Reading a nanobody interface, swap by swap

The target, a putative endonuclease from Bacteroidota, possibly one domain of it: MFYVYILYSESLNVYYKGFTSNVEGRLESHLLGKSDFTSKAKDWKLVYTMDFETKRLALVEEKRLKKLNRASIEKIIAK

The starting nanobody: QVQLVESGGGLVQAGGSLRLACIASGRTSDIQEMAWFRQAPGKEREFVAAILWLMGATYYGESVKGRFTISRDNAKNTVYLQMNRLKPEDTAVYFCAASDVVLQDPDDPSSYDFWGQGTQVTVSS

Computed backbone of the complex, before any changes:
């Protein structure tokens, strides 16, 4: 199972978009443990997630989310 | 803000199974991660398992991987620990923990702000 997600830090006032996978009951990477950027805050909250059956579909969605402006991201989260 | 109550502990023979539950109350909409830790007498608290509340993704300590399963029921604000093929070295007080932020180190007990009082699990040989 592959996951695309959005984290929000109130202290930084920033949305972070990421991708991870769970293979055989194990995440390949933790949401915060692999990025120097996310280490800049300790108040990250998961505000959006979507499941994908393939890595390709998840990466396409991750790229799409990374190109969206803030207003579009906030509209997605409010649903 | 968040209160946690564990249940399901007890005495079981080696090779047996137990299911622990942790019921959350209070501001449960703030929960981002929940975890189980355990502490045997004279030892430091050991990470057992964690789950990301919204995503449902799971993490396991090496000593329990393949034997224990963490799961959640969002409607009941409850996290479970199914413990199979229990060994005497699984004997410990098991604690439920929760965080209102996504953690960088979900296996570090100092990362969690909310804790239950613990439930004793004793595995006899």
């Amino acid at each position: 199972m592959f996951y695309v997600y959005i984290l929000y830090s109130e202290s930084l006032n920033v949305y972070y978009k990421g991708f991870t996978s769970n293979v055989e009951g194990r995440l390949e990477s933790h949401l915060l443990g692999k990025s120097d950027f996310t280490s800049k805050a300790k108040d990250w909250k998961l505000v959006y997630t979507m499941d994908f059956e393939t890595k390709r579909l998840a990466l396409v969605e991750e790229k799409r989310l990374k190109k969206l402006n803030r207003a579009s991201i906030e509209k997605i989260i409010a649903k | 803000q968040v209160q946690l109550v564990e249940s399901g502990g007890g005495l079981v023979q080696a090779g047996g199974s137990l299911r622990l539950a942790c019921i959350a109350s209070g501001r449960t909409s703030d929960i981002q991660e929940m975890a189980w830790f355990r502490q045997a007498p004279g030892k430091e608290r050991e990470f057992v398992a964690a789950i990301l509340w919204l995503m449902g993704a799971t993490y396991y300590g090496e000593s329990v991987k393949g034997r224990f399963t963490i799961s959640r029921d969002n409607a009941k604000n409850t996290v479970y620990l199914q413990m199979n093929r229990l060994k005497p070295e699984d004997t410990a007080v098991y604690f439920c923990a929760a965080s209102d932020v996504v953690l960088q180190d979900p296996d570090d007990p100092s990362s969690y702000d909310f804790w239950g009082q613990g439930t004793q699990v004793t595995v006899s040989s």

The site joins target strand residues Tyr3, Tyr5, Lys45, Leu46 and Thr49 to loop residues including Leu27, His30, Leu31, Leu32, Asp43 and Trp44. The binder's CDR1 meets Lys45 and Leu46, while CDR2 and CDR3 each span strand and loop. Numbering is sequential along each chain, not by an antibody scheme.

Every structure and every effect on binding here is computed, not measured. Each round makes two swaps in the binder and is compared with the reference, the best design so far.

1. Q: CDR2 Thr58 grazes the target around Asn22, and Tyr59 rests on target His30. What happens with histidine in place of Thr58 and phenylalanine in place of Tyr59? A: The pair is expected to help, and becomes the reference. His58 hydrogen-bonds through its backbone to target Asn22, Phe59 covers target Leu27, Ser29 and His30, and binder Glu33 gains a hydrogen bond to His30. A ring without a hydroxyl may settle better beside the leucine, though neither swap is tested alone.

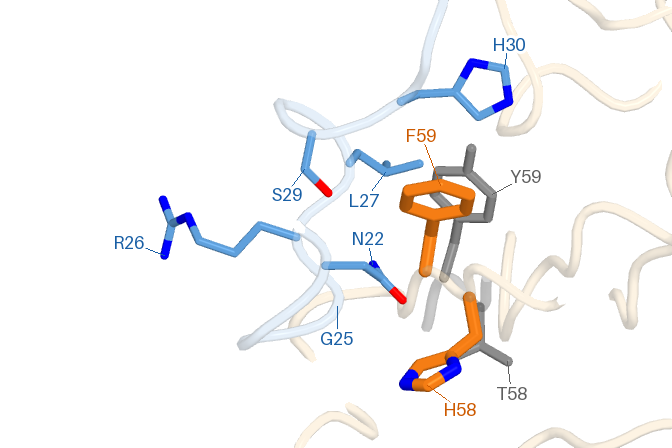
Histidine in place of Thr58 and phenylalanine in place of Tyr59 near target Asn22, Leu27 and His30, with old side chains gray, new ones orange and target residues blue. Throughout, dashed lines are the polar contacts of just the one model drawn; some don't hold up in repeat predictions, and the text doesn't count them.

2. Q: Phe59 covers target Leu27, Ser29 and His30, while CDR3 Gln104 touches target Leu32 and hydrogen-bonds to the Thr38 backbone. What about serine in place of Phe59 and threonine in place of Gln104? A: This is expected to hurt, so the reference stays. The binder cannot be placed reliably. Both side chains shrink, probably sacrificing coverage and reach.

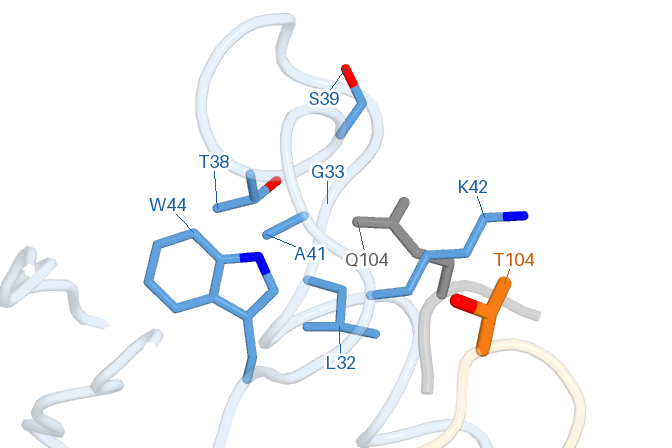
Threonine in place of Gln104, near target Leu32, Thr38 and Ser39.

3. Q: CDR2 Ala57 sits against target Asn22, and the backbone of CDR3 Leu103 hydrogen-bonds to target His30. How does phenylalanine in place of both Ala57 and Leu103 fare? A: It is expected to hurt greatly, and no dependable pose emerges. Either ring might crowd a close approach.

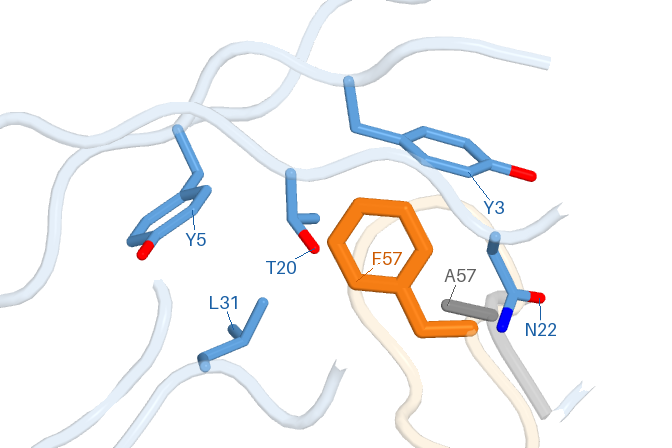
Phenylalanine in place of Ala57, overlaid on the reference pose near target Tyr3, Tyr5 and Asn22.

4. Q: His58 bonds to target Asn22. CDR3 Val102 nestles among target Leu31, Leu32, Trp44, Lys45 and Leu46, pairing backbones with Trp44. What follows from threonine in place of His58 and lysine in place of Val102? A: The swaps are expected to hurt badly, and the docking becomes uncertain. A long, charged lysine in a largely greasy pocket is the likelier cause.

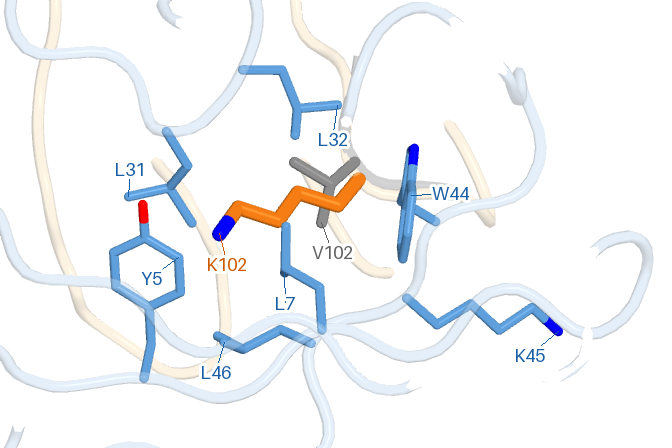
Lysine in place of Val102, overlaid on the reference pose among target Leu31, Leu32 and Trp44.

5. Q: CDR1 Glu33 touches and hydrogen-bonds to target His30, and Val102 occupies the pocket by target Trp44. What of glycine in place of Glu33 and isoleucine in place of Val102? A: Together they are expected to hurt severely, leaving no trustworthy pose. Glycine has no side chain to offer His30, and isoleucine may overfill the pocket. Either could be responsible.

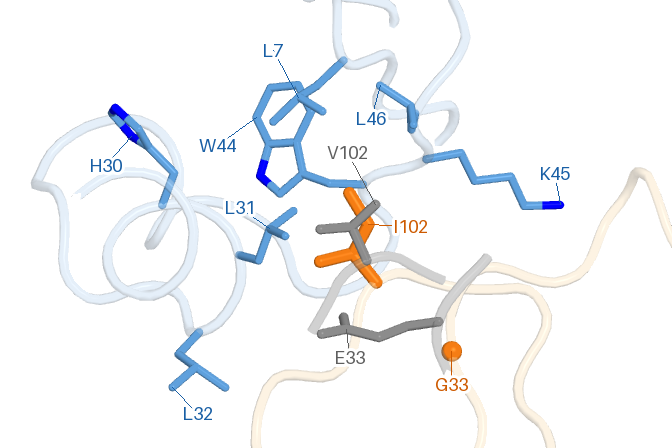
Isoleucine in place of Val102 and glycine in place of Glu33, near target His30, Leu31 and Trp44.

6. Q: CDR2 Leu54 lies on target Leu46 and Thr49, and CDR3 Pro106 on target His30. What comes of phenylalanine in place of Leu54 and glutamine in place of Pro106? A: The combination is expected to hurt. Phe54 keeps only Leu46, and Gln106 just brushes His30. CDR2 gains contacts with target Asn22, Gly25 and Leu27, but binder Glu33 loses its bond to His30, Phe59 leaves His30 and Met55 leaves Leu46. The looser hold on His30 may explain the decline.

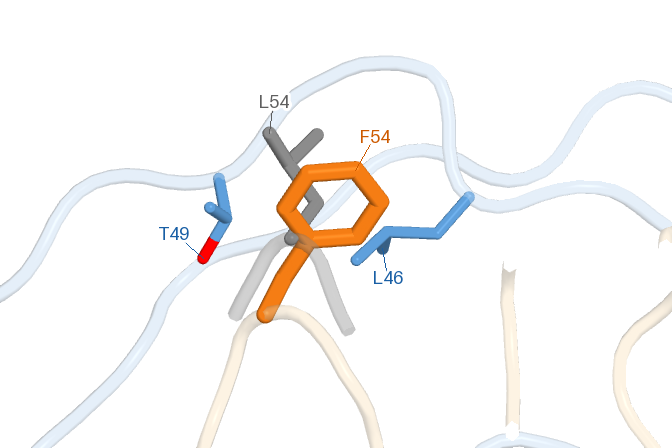
Phenylalanine in place of Leu54, beside target Leu46 and Thr49.

7. Q: Phe59 spans target Leu27, Ser29 and His30, and Gln104 reaches target Leu32 and Thr38. How do tyrosine in place of Phe59 and proline in place of Gln104 compare? A: They are expected to hurt. Tyr59 retains only Leu27, while Pro104 keeps Leu32 but cannot donate a hydrogen bond to Thr38. Binder Glu33 also loses its bond to target His30, which fits the idea that phenylalanine suits this spot better.

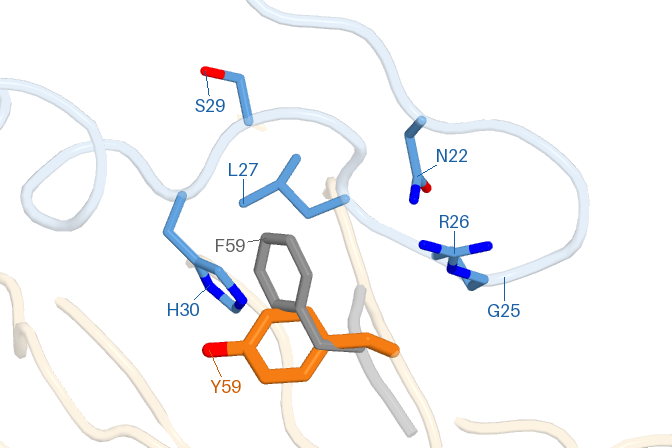
Tyrosine in place of Phe59, near target Leu27, Ser29 and His30.

8. Q: Leu54 contacts target Leu46 and Thr49, while CDR3 Asp100 skims target Lys45. What happens with tryptophan in place of Leu54 and proline in place of Asp100? A: These swaps are expected to help, and both enter the reference. Each new residue meets those same partners only lightly, but binder Val102 now also reaches target Leu7. Proline may steady CDR3, although the direct contacts do not explain the gain.

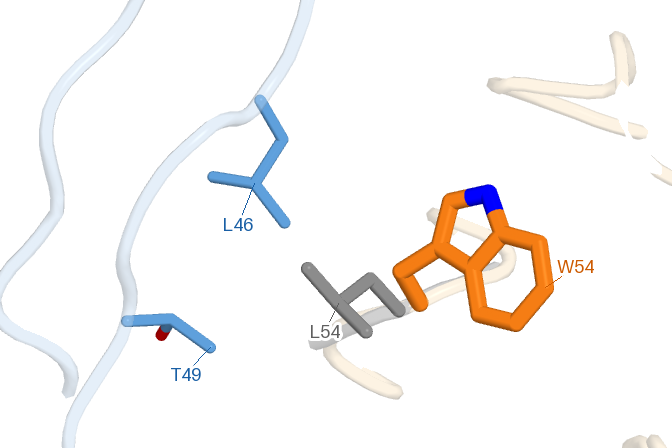
Tryptophan in place of Leu54, beside target Leu46 and Thr49.

9. Q: CDR3 Val101 leans on target Asp43, and Leu103 has its backbone bond to target His30. What about asparagine in place of Val101 and phenylalanine in place of Leu103? A: The pair is expected to hurt heavily, with no reliable placement. These residues flank Val102 and may help position it. Phe103 is shared with round 3, making it suspect without isolating it.

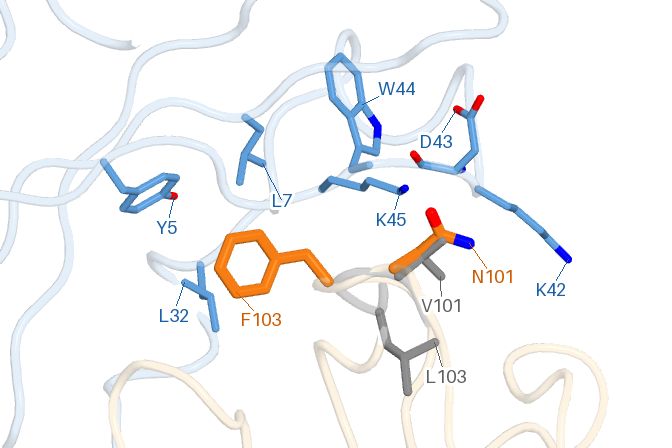
Asparagine in place of Val101 and phenylalanine in place of Leu103, near target Leu32, Asp43 and Trp44.

10. Q: CDR2 Leu52 meets target Leu31, and Pro106 meets target His30. What results from glycine in place of Leu52 and threonine in place of Pro106? A: This is expected to hurt a great deal, and the pose is unresolved. Removing a leucine side chain and a rigid proline plausibly loosens the grip on these neighboring target residues.

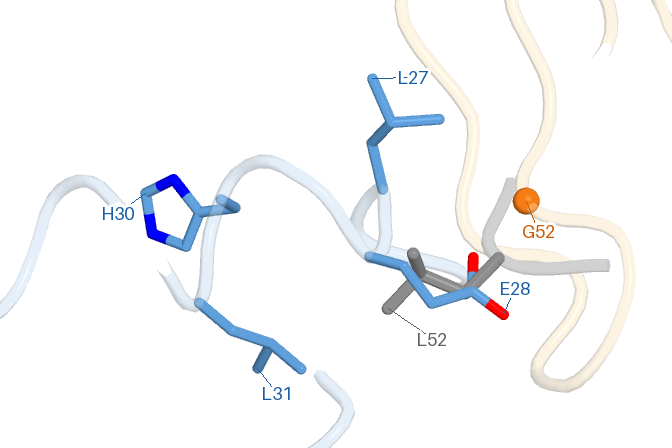
Glycine in place of Leu52, near target Leu27, His30 and Leu31.

11. Q: Phe59 lies across target Leu27, Ser29 and His30, and Val102 sits among target Leu7, Leu31, Leu32, Trp44 and Lys45. How do asparagine in place of Phe59 and glutamate in place of Val102 fare? A: They are expected to hurt sharply, and no convincing complex forms in the model. Both put polar groups against leucines, and target Lys45 apparently cannot compensate for burying an acid.

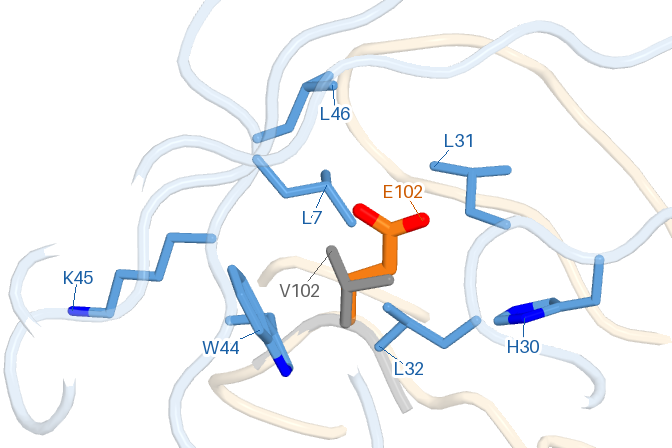
Glutamate in place of Val102, overlaid on the reference pose among target Leu7, Trp44 and Lys45.

12. Q: CDR2 Met55 stretches over target Tyr3, Tyr5, Leu31, Leu46 and Thr49, while CDR3 Asp107 touches target Leu27. What of isoleucine in place of Met55 and phenylalanine in place of Asp107? A: The change is expected to hurt greatly. Ile55 misses Tyr5 and Leu46, and Phe107 finds no lasting partner. Binder Leu52 gains target His30, but Glu33 loosens against it, Val102 leaves target Leu7 and Gln104 loses a bond to target Gly33. Branched isoleucine probably lacks methionine's flexible reach.

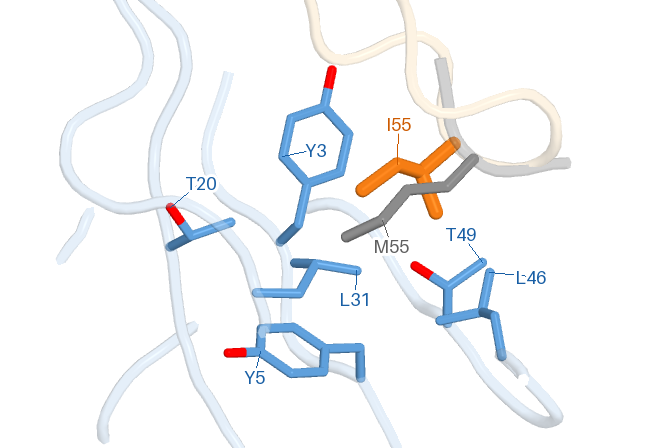
Isoleucine in place of Met55, near target Tyr3, Tyr5 and Leu46.

13. Q: The His58 backbone bonds to target Asn22, and Phe59 covers target Leu27, Ser29 and His30. What follows from proline in place of His58 and glycine in place of Phe59? A: Both together are expected to hurt badly. Pro58 pairs backbones with target Arg26, which Gly59 only grazes. Binder Leu103 also bonds to Arg26, Glu33 trades target His30 for a salt bridge there, and Ala57 leaves target Tyr3. The interface seems to shift, and the new polar contacts apparently cannot repay the losses.

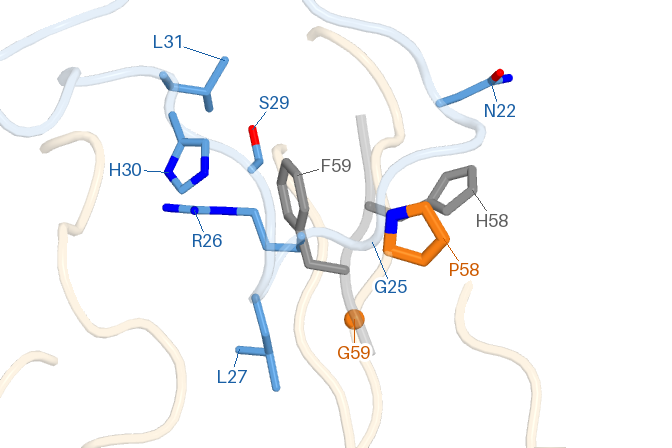
Proline in place of His58 and glycine in place of Phe59, near target Asn22, Arg26 and His30.

14. Q: Val102 fills the pocket by target Leu31 and Trp44, and Pro106 rests on target His30. What happens with alanine in place of Val102 and aspartate in place of Pro106? A: The swaps are expected to hurt severely, and the binder's position is unclear. Alanine likely underfills the pocket, while aspartate gives up proline's rigid, nonpolar ring.

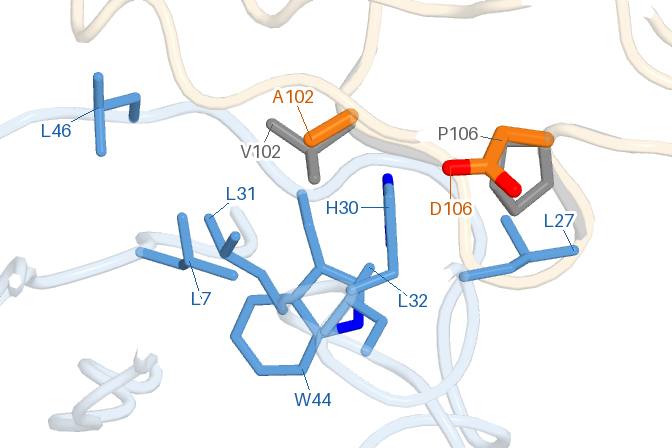
Alanine in place of Val102 and aspartate in place of Pro106, overlaid on the reference pose near target His30, Leu31 and Trp44.

15. Q: His58 bonds to target Asn22, beside the Phe59 ring on target Leu27, Ser29 and His30. What about threonine in place of both His58 and Phe59? A: This is expected to hurt greatly. Thr58 keeps the backbone bond, but Thr59 merely skims Leu27. Binder Ala57 picks up Leu27, while Glu33 loosens against His30 and Val102 leaves target Leu7. The missing ring is the likelier cause.

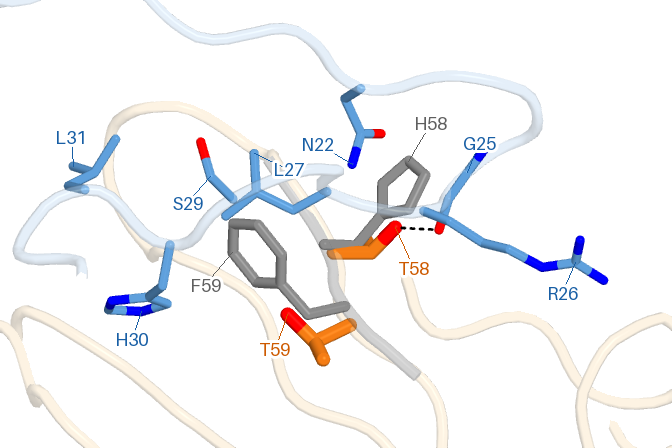
Threonine in place of both His58 and Phe59, near target Asn22, Leu27 and His30.

16. Q: CDR3 Asp105 and Tyr112 have no persistent contact with the target. What comes of serine in place of Asp105 and tryptophan in place of Tyr112? A: The pair is expected to help, and is kept. Neither new residue engages the target steadily, so contacts give no explanation. An effect on CDR3 shape is possible.

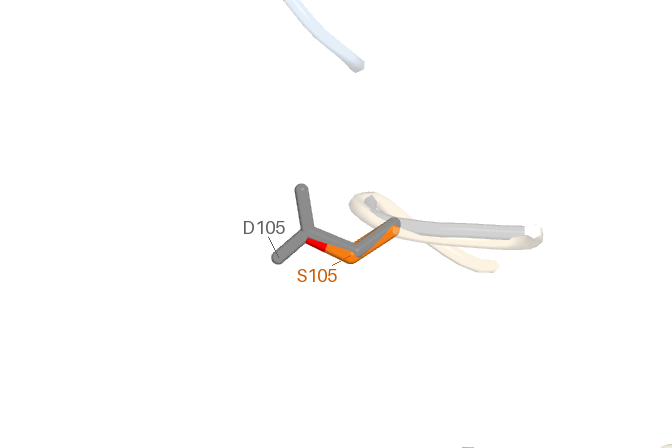
Serine in place of Asp105, with no target residue near enough to draw.

The best design overall comes from round 16 and carries Trp54, His58, Phe59, Pro100, Ser105 and Trp112. It is predicted to be far better than the start, with moderate confidence in its modelled interface.

Its sequence: QVQLVESGGGLVQAGGSLRLACIASGRTSDIQEMAWFRQAPGKEREFVAAILWWMGAHFYGESVKGRFTISRDNAKNTVYLQMNRLKPEDTAVYFCAASPVVLQSPDDPSSWDFWGQGTQVTVSS

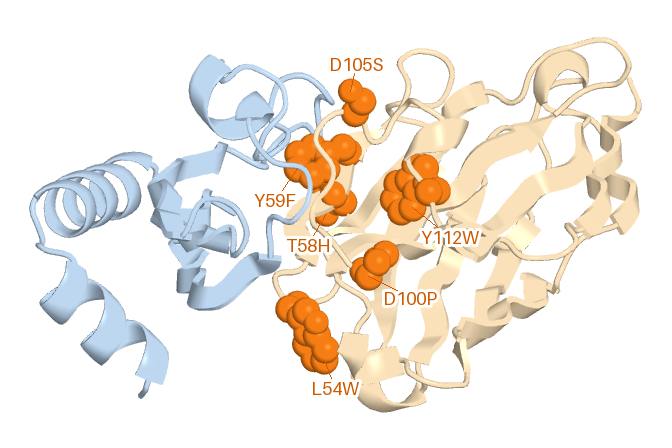
The whole final complex, with the target pale blue, the binder pale orange and side chains that differ from the start as orange spheres.

What does this target want? Since all swaps come in pairs, lessons about single positions are inferences. The predictions favor a compact valine at binder position 102, in the pocket of target Leu7, Leu31, Leu32 and Trp44, with its backbone paired to Trp44. They favor flexible methionine at 55 across the target's strands, leucine at 52 against Leu31, and phenylalanine at 59 over Leu27, Ser29 and His30. Target His30 is a hub, also held by binder Glu33, Pro106 and the Leu103 backbone. At the edges, binder Gln32, His58 and Gln104 supply hydrogen bonds to target Leu46, Asn22 and Thr38, respectively.

The predictions argue against charge or a change of size at 102, small or polar residues at 59, phenylalanine at 57 or 103, and giving up Met55, Pro106 or the contacts with target His30. They leave more room at binder positions 54, 100, 105 and 112, where the final side chains touch the target lightly or not at all.